Client: How does a binder hold a surface crowded with charged side chains, with only small nonpolar spots between them? My target is a DUF1330 domain-containing protein from Candidatus Pelagibacteraceae.

Target sequence: MKGYWIATYSEIKDPERMKKYADKAKEAVLKHSGKILARSANNIALEGREMVRIALAEFPDVETAKKCYDSEEYVEARTYLKDNVIREHMIFEGME

Starting binder, a helical minibinder: MSAAEREFERLYREALRIQQEFLTALDDLSDDPDADEEAERRLRRRKRELYRRHERVYRRARRAFRRIGGPSDRQREDMDRIQNVLDYLRN

Predicted complex (target, then binder):
């Protein structure tokens, strides 16, 4: 079963710091056998409020996604988010 | 919802679109491996254009916000977000 990682951002204060996070997070995801499926400011809110940005990644399984999140590489990447964003970030299991 | 609240929500959404347009411009520059000084000058010009548009949105949003006789916590946060985008887009 694939592991999916989704982050929805309701606020980004400094877009350039967000860019630094995004580059380093991609490196961490790729190092842990993950694949970035989408990162976009373009979204349509069908219910509730539009997001500033949405990111979606796929991993071989949930365990691998969690290891990526806990990794030194991702922890370093996350330092660029401190005091910069409001987001919801979670991992869920796919059907395949 | 009052007329002032409806106008403020509309202006918040316009401010959000301005921020999304700037994020897209940053992504486009970052994703171009051949980006040069002219591409960076285009981004700066785009930033100034977005700033001018956002300044008008900010002034209107501030007026509408003042007309809300008891703004909610969310409305106060939204006004702060509109201000943050103005400050960020300023050269």
């Amino acid at each position: 079963m694939k592991g999916y990682w989704i982050a929805t951002y309701s606020e980004i204060k400094d877009p350039e710091r967000m860019k630094k996070y995004a580059d380093k997070a991609k490196e961490a995801v790729l190092k842990h056998s993950g694949k970035i499926l989408a990162r976009s400011a373009n979204n349509i809110a069908l219910e509730g409020r539009e997001m500033v940005r949405i990111a979606l990644a796929e991993f071989p399984d949930v365990e691998t996604a969690k290891k990526c999140y806990d990794s030194e590489e991702y922890v370093e990447a996350r330092t660029y988010l401190k005091d910069n964003v409001i987001r919801e970030h979670m991992i869920f299991e796919g059907m395949e | 919802m009052s007329a002032a609240e409806r106008e403020f929500e509309r202006l918040y959404r316009e401010a959000l679109r301005i921020q999304q347009e700037f994020l897209t411009a940053l992504d486009d520059l970052s994703d171009d491996p051949d980006a040069d000084e002219e591409a960076e000058r285009r981004l700066r010009r785009r930033k100034r254009e977005l700033y001018r548009r956002h300044e008008r949105v900010y002034r209107r949003a501030r007026r509408a916000f003042r007309r809300i006789g008891g703004p909610s916590d969310r409305q106060r946060e939204d006004m702060d977000r509109i201000q943050n985008v103005l400050d960020y887009l300023r050269n």

Consultant: It has to pair charges and cover those spots while competing with water. Here the binder's first and third helices face the target. Every structure and outcome I describe is computed, not measured.

Client: The first mutant is L26K, D78P and Y88L. Binder L26 and Y88 rest on target P15 and also touch E16, while binder D78 pairs with target R49. Which binds more tightly, mutant or baseline?

Consultant: The baseline is predicted to. The mutant has no reliable placement. Proline removes a salt bridge and may distort the third helix, though the other mutations could contribute.

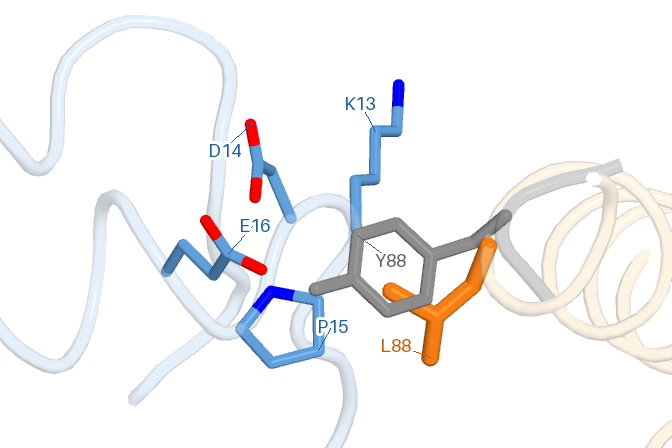
Y88L laid onto the earlier pose near target K13, P15 and E16, with the old side chain gray, the new orange and target residues blue. These views use one predicted model apiece and draw its polar contacts as dashes; the discussion ignores those that don't recur across predictions.

Client: Would Y12R, R81Y and Y88Q compromise the hold? Binder Y12 lies against target R49, R81 pairs with target E11, and Y88 touches target P15 and E16.

Consultant: Unlikely; the predicted hold stays about the same. R12 pairs with target E50 but sits near the like-charged R49, Y81 makes no lasting contact, and Q88 reaches target P15 and the K13 backbone. Gains may offset losses. The baseline stays.

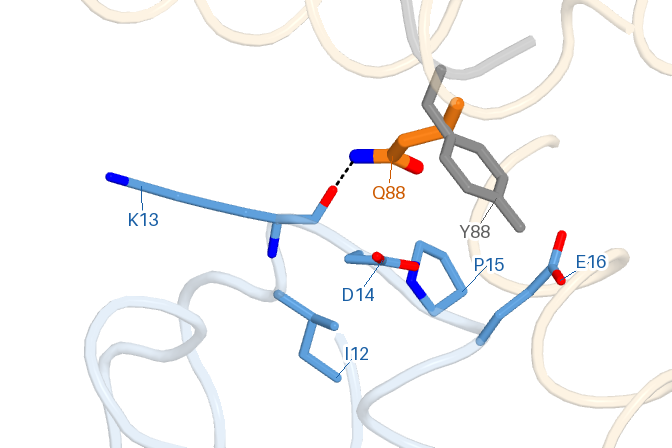
Y88Q beside target K13, P15 and E16.

Client: Classify F22L with L26N: enhancing, neutral or detrimental? Both original residues cover target P15, and L26 also touches target E16.

Consultant: Detrimental, in the prediction. The pose shifts, L22 loses contact, and N26 hydrogen-bonds to the target P15 backbone and leans on K19. Proline's ring probably prefers the earlier nonpolar cover.

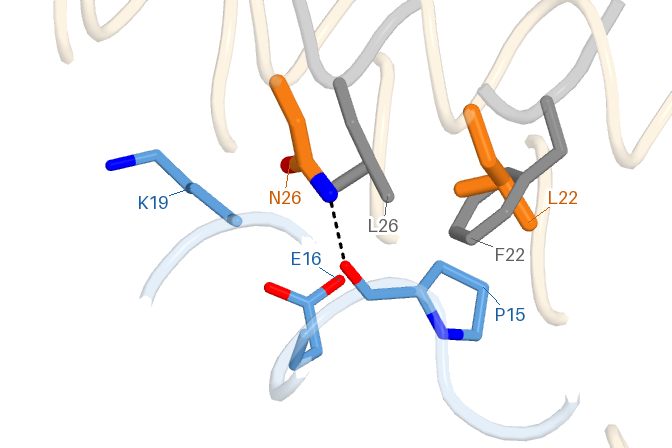
L26N and F22L near target P15, E16 and K19.

Client: Is Q20Y, L26Q and S30K a neutral combination? Binder Q20 hydrogen-bonds to the backbone of target A41 and M51, L26 covers target P15, and S30 bonds to target K19.

Consultant: No, it's predicted to be strongly detrimental, leaving no dependable pose. Tyrosine may crowd the backbone, glutamine weakens the nonpolar cover, and lysine would face another lysine. I can't separate their effects.

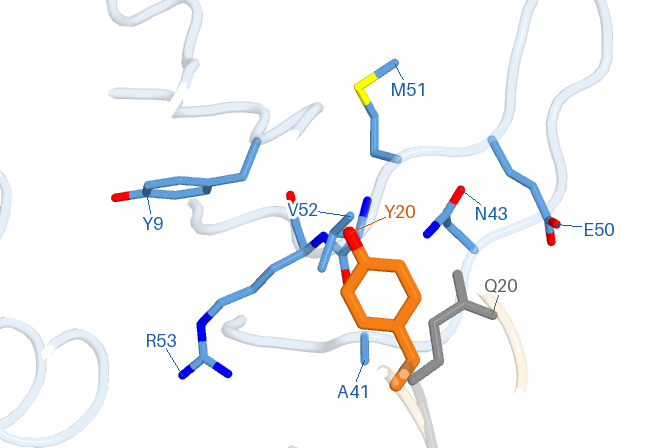
Q20Y laid onto the earlier pose near target A41, M51 and V52.

Client: Is binding diminished by Q20G, S30D and N84T? Binder Q20 and S30 make the bonds just described, and N84 bonds to the target K13 backbone.

Consultant: Yes, predicted binding is diminished and the placement is uncertain. Aspartate could suit target K19, but glycine has no side chain to bond with and destabilizes helices, while threonine may not reach the backbone.

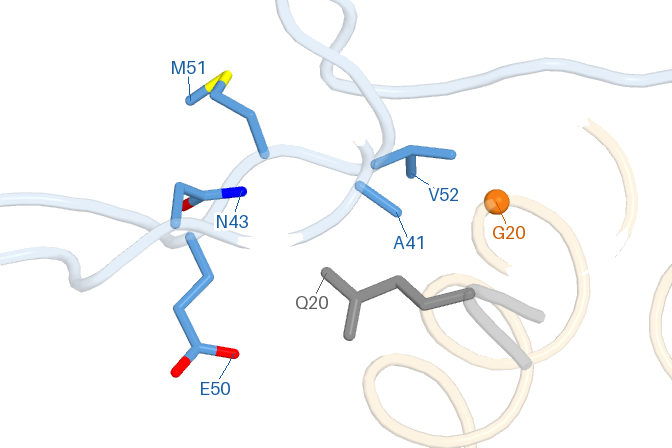
Q20G near target A41, M51 and V52.

Client: Is F22Y with R81Y an upgrade or a downgrade? Binder F22 rests on target P15; R81 pairs with target E11, close to R49.

Consultant: Neither; it's modelled as a sideways move. Y22 keeps P15 and bonds to target E16. Y81 lies against target E11 and V52 and bonds to the I12 backbone, perhaps compensating for the lost salt bridge. We still have the starting baseline.

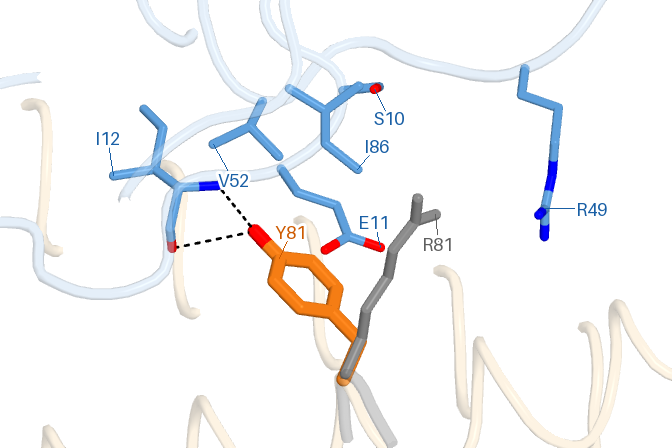
R81Y among target E11, I12, R49 and V52.

Client: Take E14R, R17K and Q19L. Binder E14 and R17 have no steady partners; Q19 touches target V52 and bonds to the I12 backbone. Which binds more tightly, mutant or baseline?

Consultant: The mutant is predicted to, and it becomes the baseline. K17 pairs with target E50, L19 keeps V52 without the backbone bond, and R14 stays free. Binder Q20 also gains a bond to E50, while N84 releases target K13. Better pairing with E50 is plausible, but no mutation is isolated.

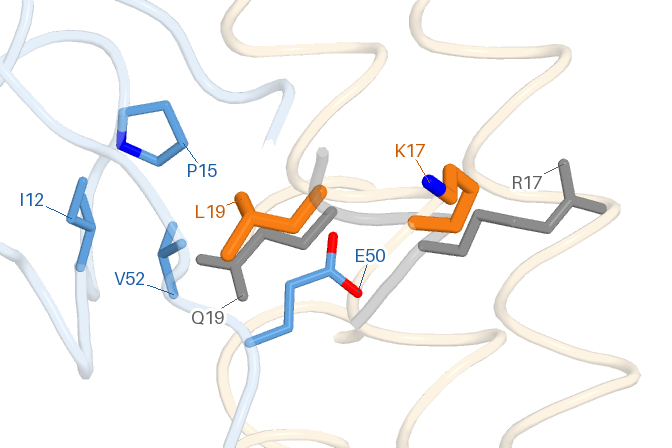
Q19L and R17K near target I12, E50 and V52.

Client: Would L19N and D32N compromise the hold? Binder L19 touches target V52, and D32 sits in a loop without a partner.

Consultant: Unlikely; the predicted hold tightens, so both carry forward. N19 only grazes V52 and N32 stays free. Elsewhere, binder Y12 bonds to target R49, F22 reaches target E16 and L23 reaches target A41, while L16 and Q20 lose some contacts. The new residues' own contacts don't explain the gain.

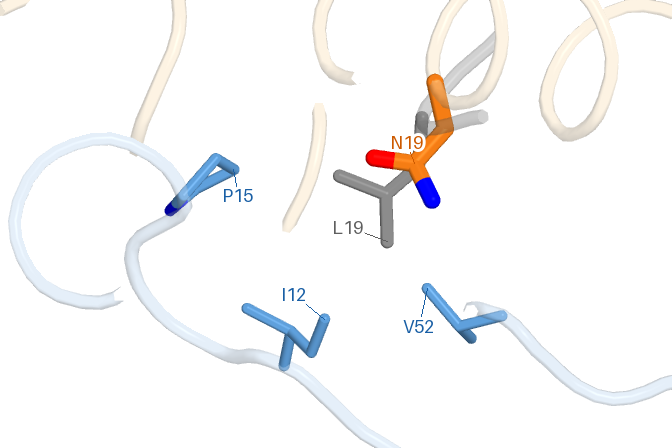
L19N near target I12, P15 and V52.

Client: How would you classify L16M, F22N and L26F? Binder L16 lies against target E50. F22 and L26 cover target P15 and E16, with L26 also reaching K19.

Consultant: Strongly detrimental to predicted affinity, with no credible pose. Asparagine removes a ring from the proline patch, and phenylalanine may be too bulky at 26. Methionine's part is unclear.

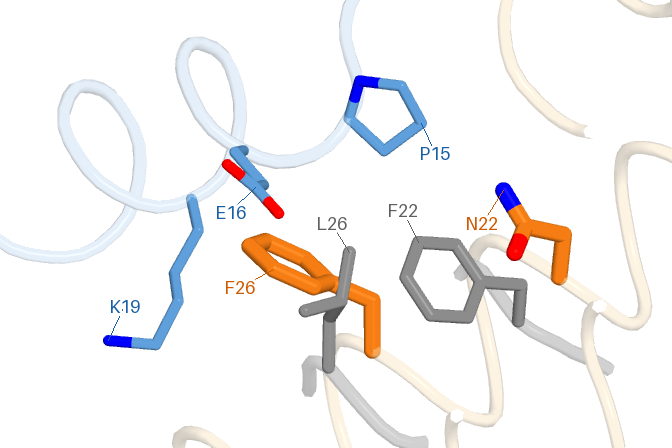
L26F and F22N near target P15, E16 and K19.

Client: Are L16V, F22Y and E77D neutral together? Binder L16 touches target E50, F22 covers target P15 and E16, and E77 pairs with target R49.

Consultant: No, they're computed to be detrimental. V16 only brushes target E50 and V52, Y22 hardly meets P15, and D77 loses R49. Shorter side chains may fall out of reach. F22Y appeared in a neutral mutant earlier, so I wouldn't blame it alone.

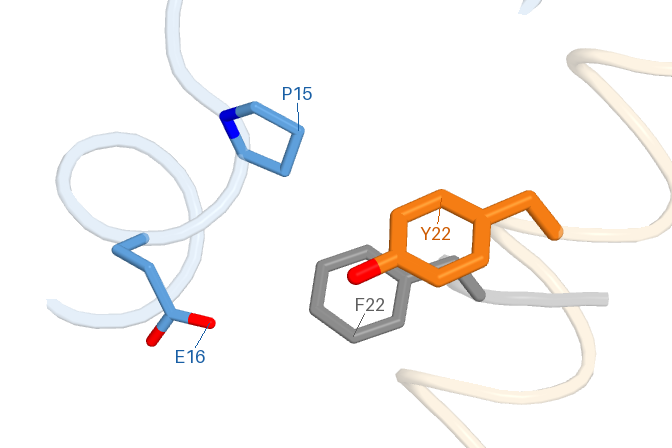
F22Y beside target P15 and E16.

Client: Is binding diminished by L16I, D27A and D78N? Binder L16 touches target E50, while D27 and D78 pair with target R53 and R49, respectively.

Consultant: Yes, sharply, in the prediction, and no pose is trustworthy. Alanine and asparagine cannot balance the arginines' charge, which probably matters. Isoleucine's branching near the backbone could also alter the fit.

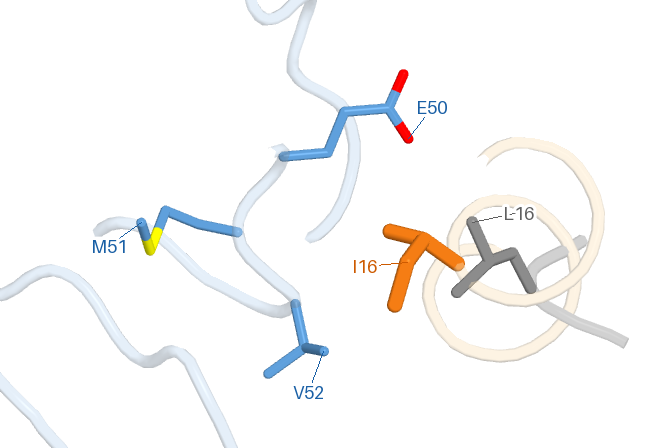
L16I near target E50, M51 and V52.

Client: Upgrade or downgrade for L29Q with R81Q? Binder L29 lies against target K19. R81 now pairs with target E50 and bonds to the S10 backbone, near R49.

Consultant: A large predicted downgrade, without a settled pose. Glutamine offers less nonpolar surface to lysine's carbon chain and no charge to E50. Earlier mutants tolerated tyrosine at 81, so either L29 matters or R81 matters more in this baseline.

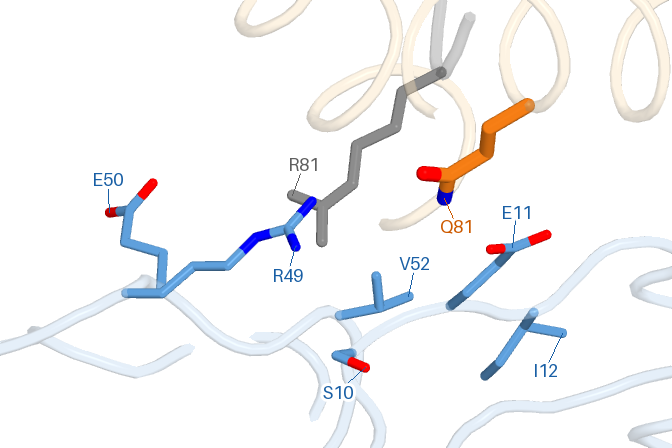
R81Q near target S10, R49 and E50.

Client: Next is Y12N, D78Q and N84D. Binder Y12 bonds to target R49 and E50, D78 pairs with R49, and N84 now bonds to the backbone of target I12 and K13. Which side binds more tightly?

Consultant: The baseline, by a wide predicted margin; the mutant can't be placed reliably. Asparagine has less reach than tyrosine, glutamine lacks the charge, and aspartate cannot donate a hydrogen bond to a backbone carbonyl. Any could contribute.

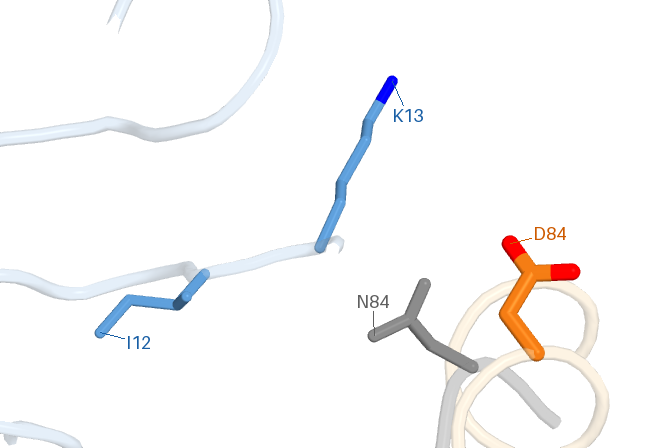
N84D beside target I12 and K13.

Client: Would N19V, Q20F and Y88M compromise the hold? Binder N19 grazes target V52, Q20 bonds to the target A41 backbone, and Y88 rests on target P15.

Consultant: Yes, the predicted hold weakens greatly, and the binder docks differently. F20 lies among target I12, P15, M18, V52 and R53, V19 skims P15, and M88 loses contact. The ring may find its nonpolar neighbors at the expense of the original arrangement.

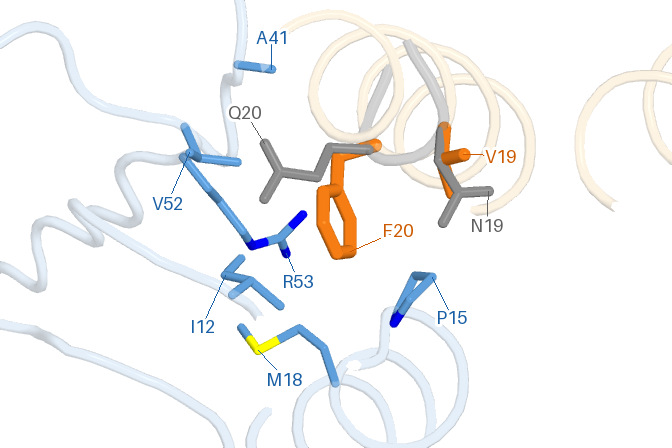
Q20F and N19V near target I12, P15, M18, V52 and R53, with the old binder laid onto the new pose.

Client: Classify Y12A, L16F and Y88R. Binder Y12 bonds to target R49 and E50, L16 touches E50, and Y88 rests on target P15.

Consultant: Strongly detrimental, as modelled, with no convincing pose. Alanine gives up the hydrogen bonds, phenylalanine may crowd E50, and arginine brings positive charge near target K13. Their shares are unknown.

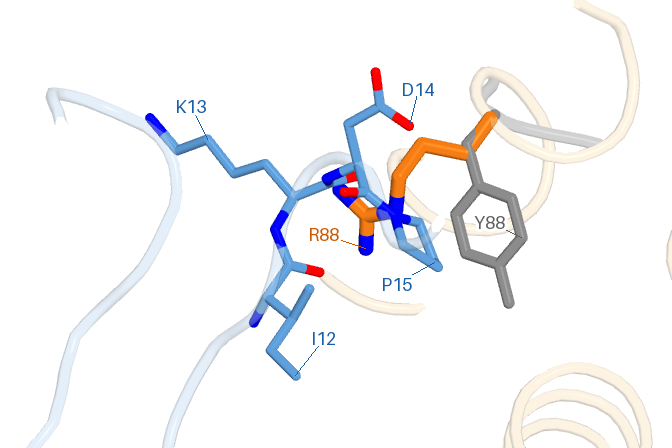
Y88R laid onto the earlier pose near target K13, D14 and P15.

Client: Is E77S, D80R and L86Y a neutral change? Binder E77 pairs with target R49; D80 and L86 have no steady target contact.

Consultant: No, it's predicted to be beneficial, and becomes the baseline. S77 hydrogen-bonds to R49 in place of the salt bridge, binder Y12 releases R49, and R80 and Y86 stay free. These contacts don't account for the improvement, though they suggest 77 needs no charge.

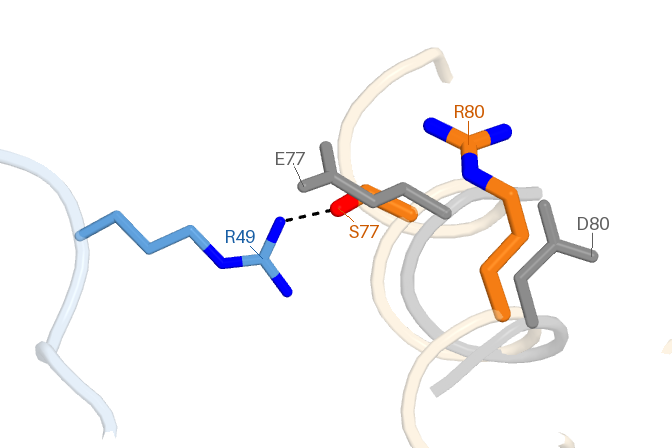
E77S and D80R near target R49.

Client: Is binding diminished by L26V, D31V and Y88I? Binder L26 covers target P15, E16 and K19, D31 pairs with target K26 and R39, and Y88 rests on P15.

Consultant: Yes, greatly, in the prediction, and the pose is unresolved. Valine erases the salt bridges at 31. All three replacements also branch near the backbone, which may suit these helices and the proline patch poorly.

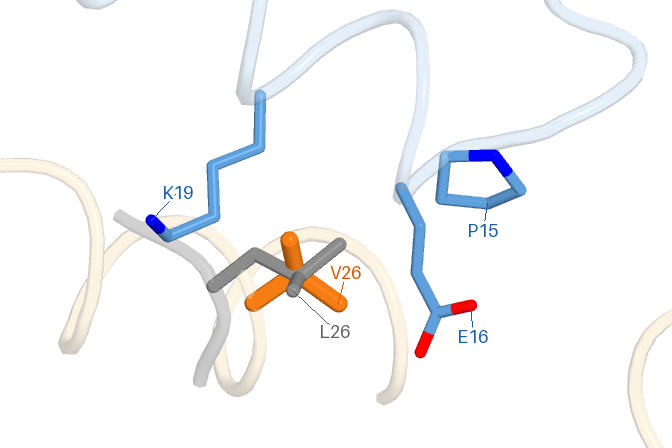
L26V near target P15, E16 and K19.

Client: Is D31E with N84T an upgrade or a downgrade? Binder D31 pairs with target K26 and R39; N84 bonds to the backbone of target I12 and K13.

Consultant: A predicted downgrade. E31 keeps its salt bridges, while T84 still touches K13 but loses the backbone bonds. That points toward position 84, although glutamate's extra length could also carry a cost.

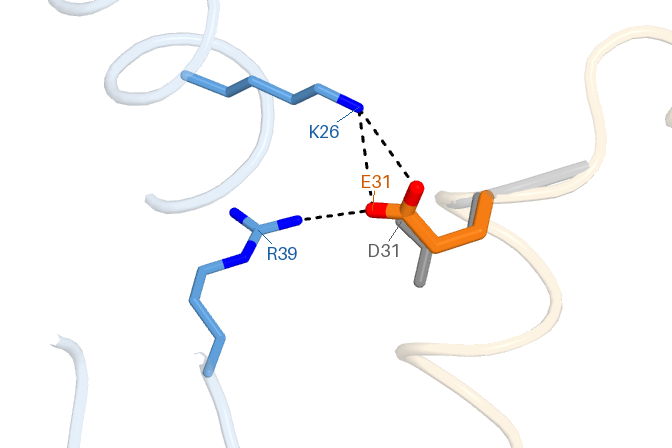
D31E beside target K26 and R39.

Client: Which design comes out best overall?

Consultant: The one carrying E14R, R17K, Q19N, D32N, E77S, D80R and L86Y. Its predicted binding is far better than the start's, with a confidently modelled interface.

Final sequence: MSAAEREFERLYRRALKINQEFLTALDDLSDNPDADEEAERRLRRRKRELYRRHERVYRRARRAFRRIGGPSDRQRSDMRRIQNVYDYLRN

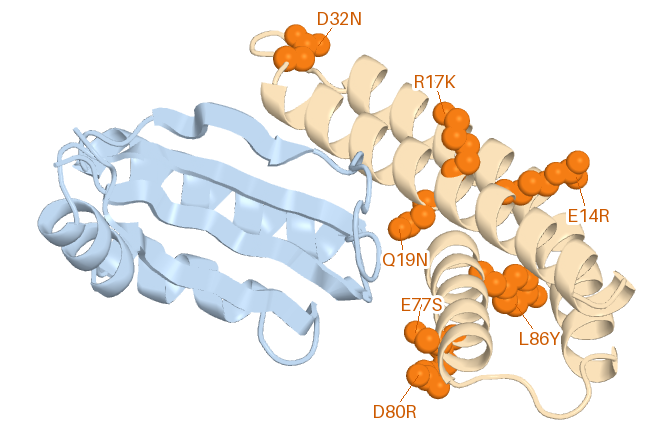
The whole final complex, with the target pale blue, the binder pale orange and side chains that differ from the start as orange spheres.

Client: What does this target want from a binder?

Consultant: The predictions favor nonpolar cover around target P15, supplied by binder F22, L23, L26 and Y88, with L29 against target K19 and L16 against target E50. Every mutant replacing L16 or L26 fares worse, though always alongside other mutations. Positions 22 and 88 allow some latitude: tyrosine and glutamine, respectively, appear in neutral mutants.

Around that cover, they favor matched charges. Binder D27 meets target R53, D31 meets target K26 and R39, and D78 meets target R49. Binder R44 and K47 pair with target E16, and R74 and R81 with target E50. Polar side chains complete the fit: binder Y12 bonds to target E50, S30 to target K19 and D23, S77 to target R49, and N84 to the target backbone, while Q20 rests on target A41.

The predictions argue against neutralizing those aspartates, putting an aromatic ring or glycine at 20, losing the amide at 84, or placing proline in a contact helix. Since the mutations come in groups, these preferences remain inferences.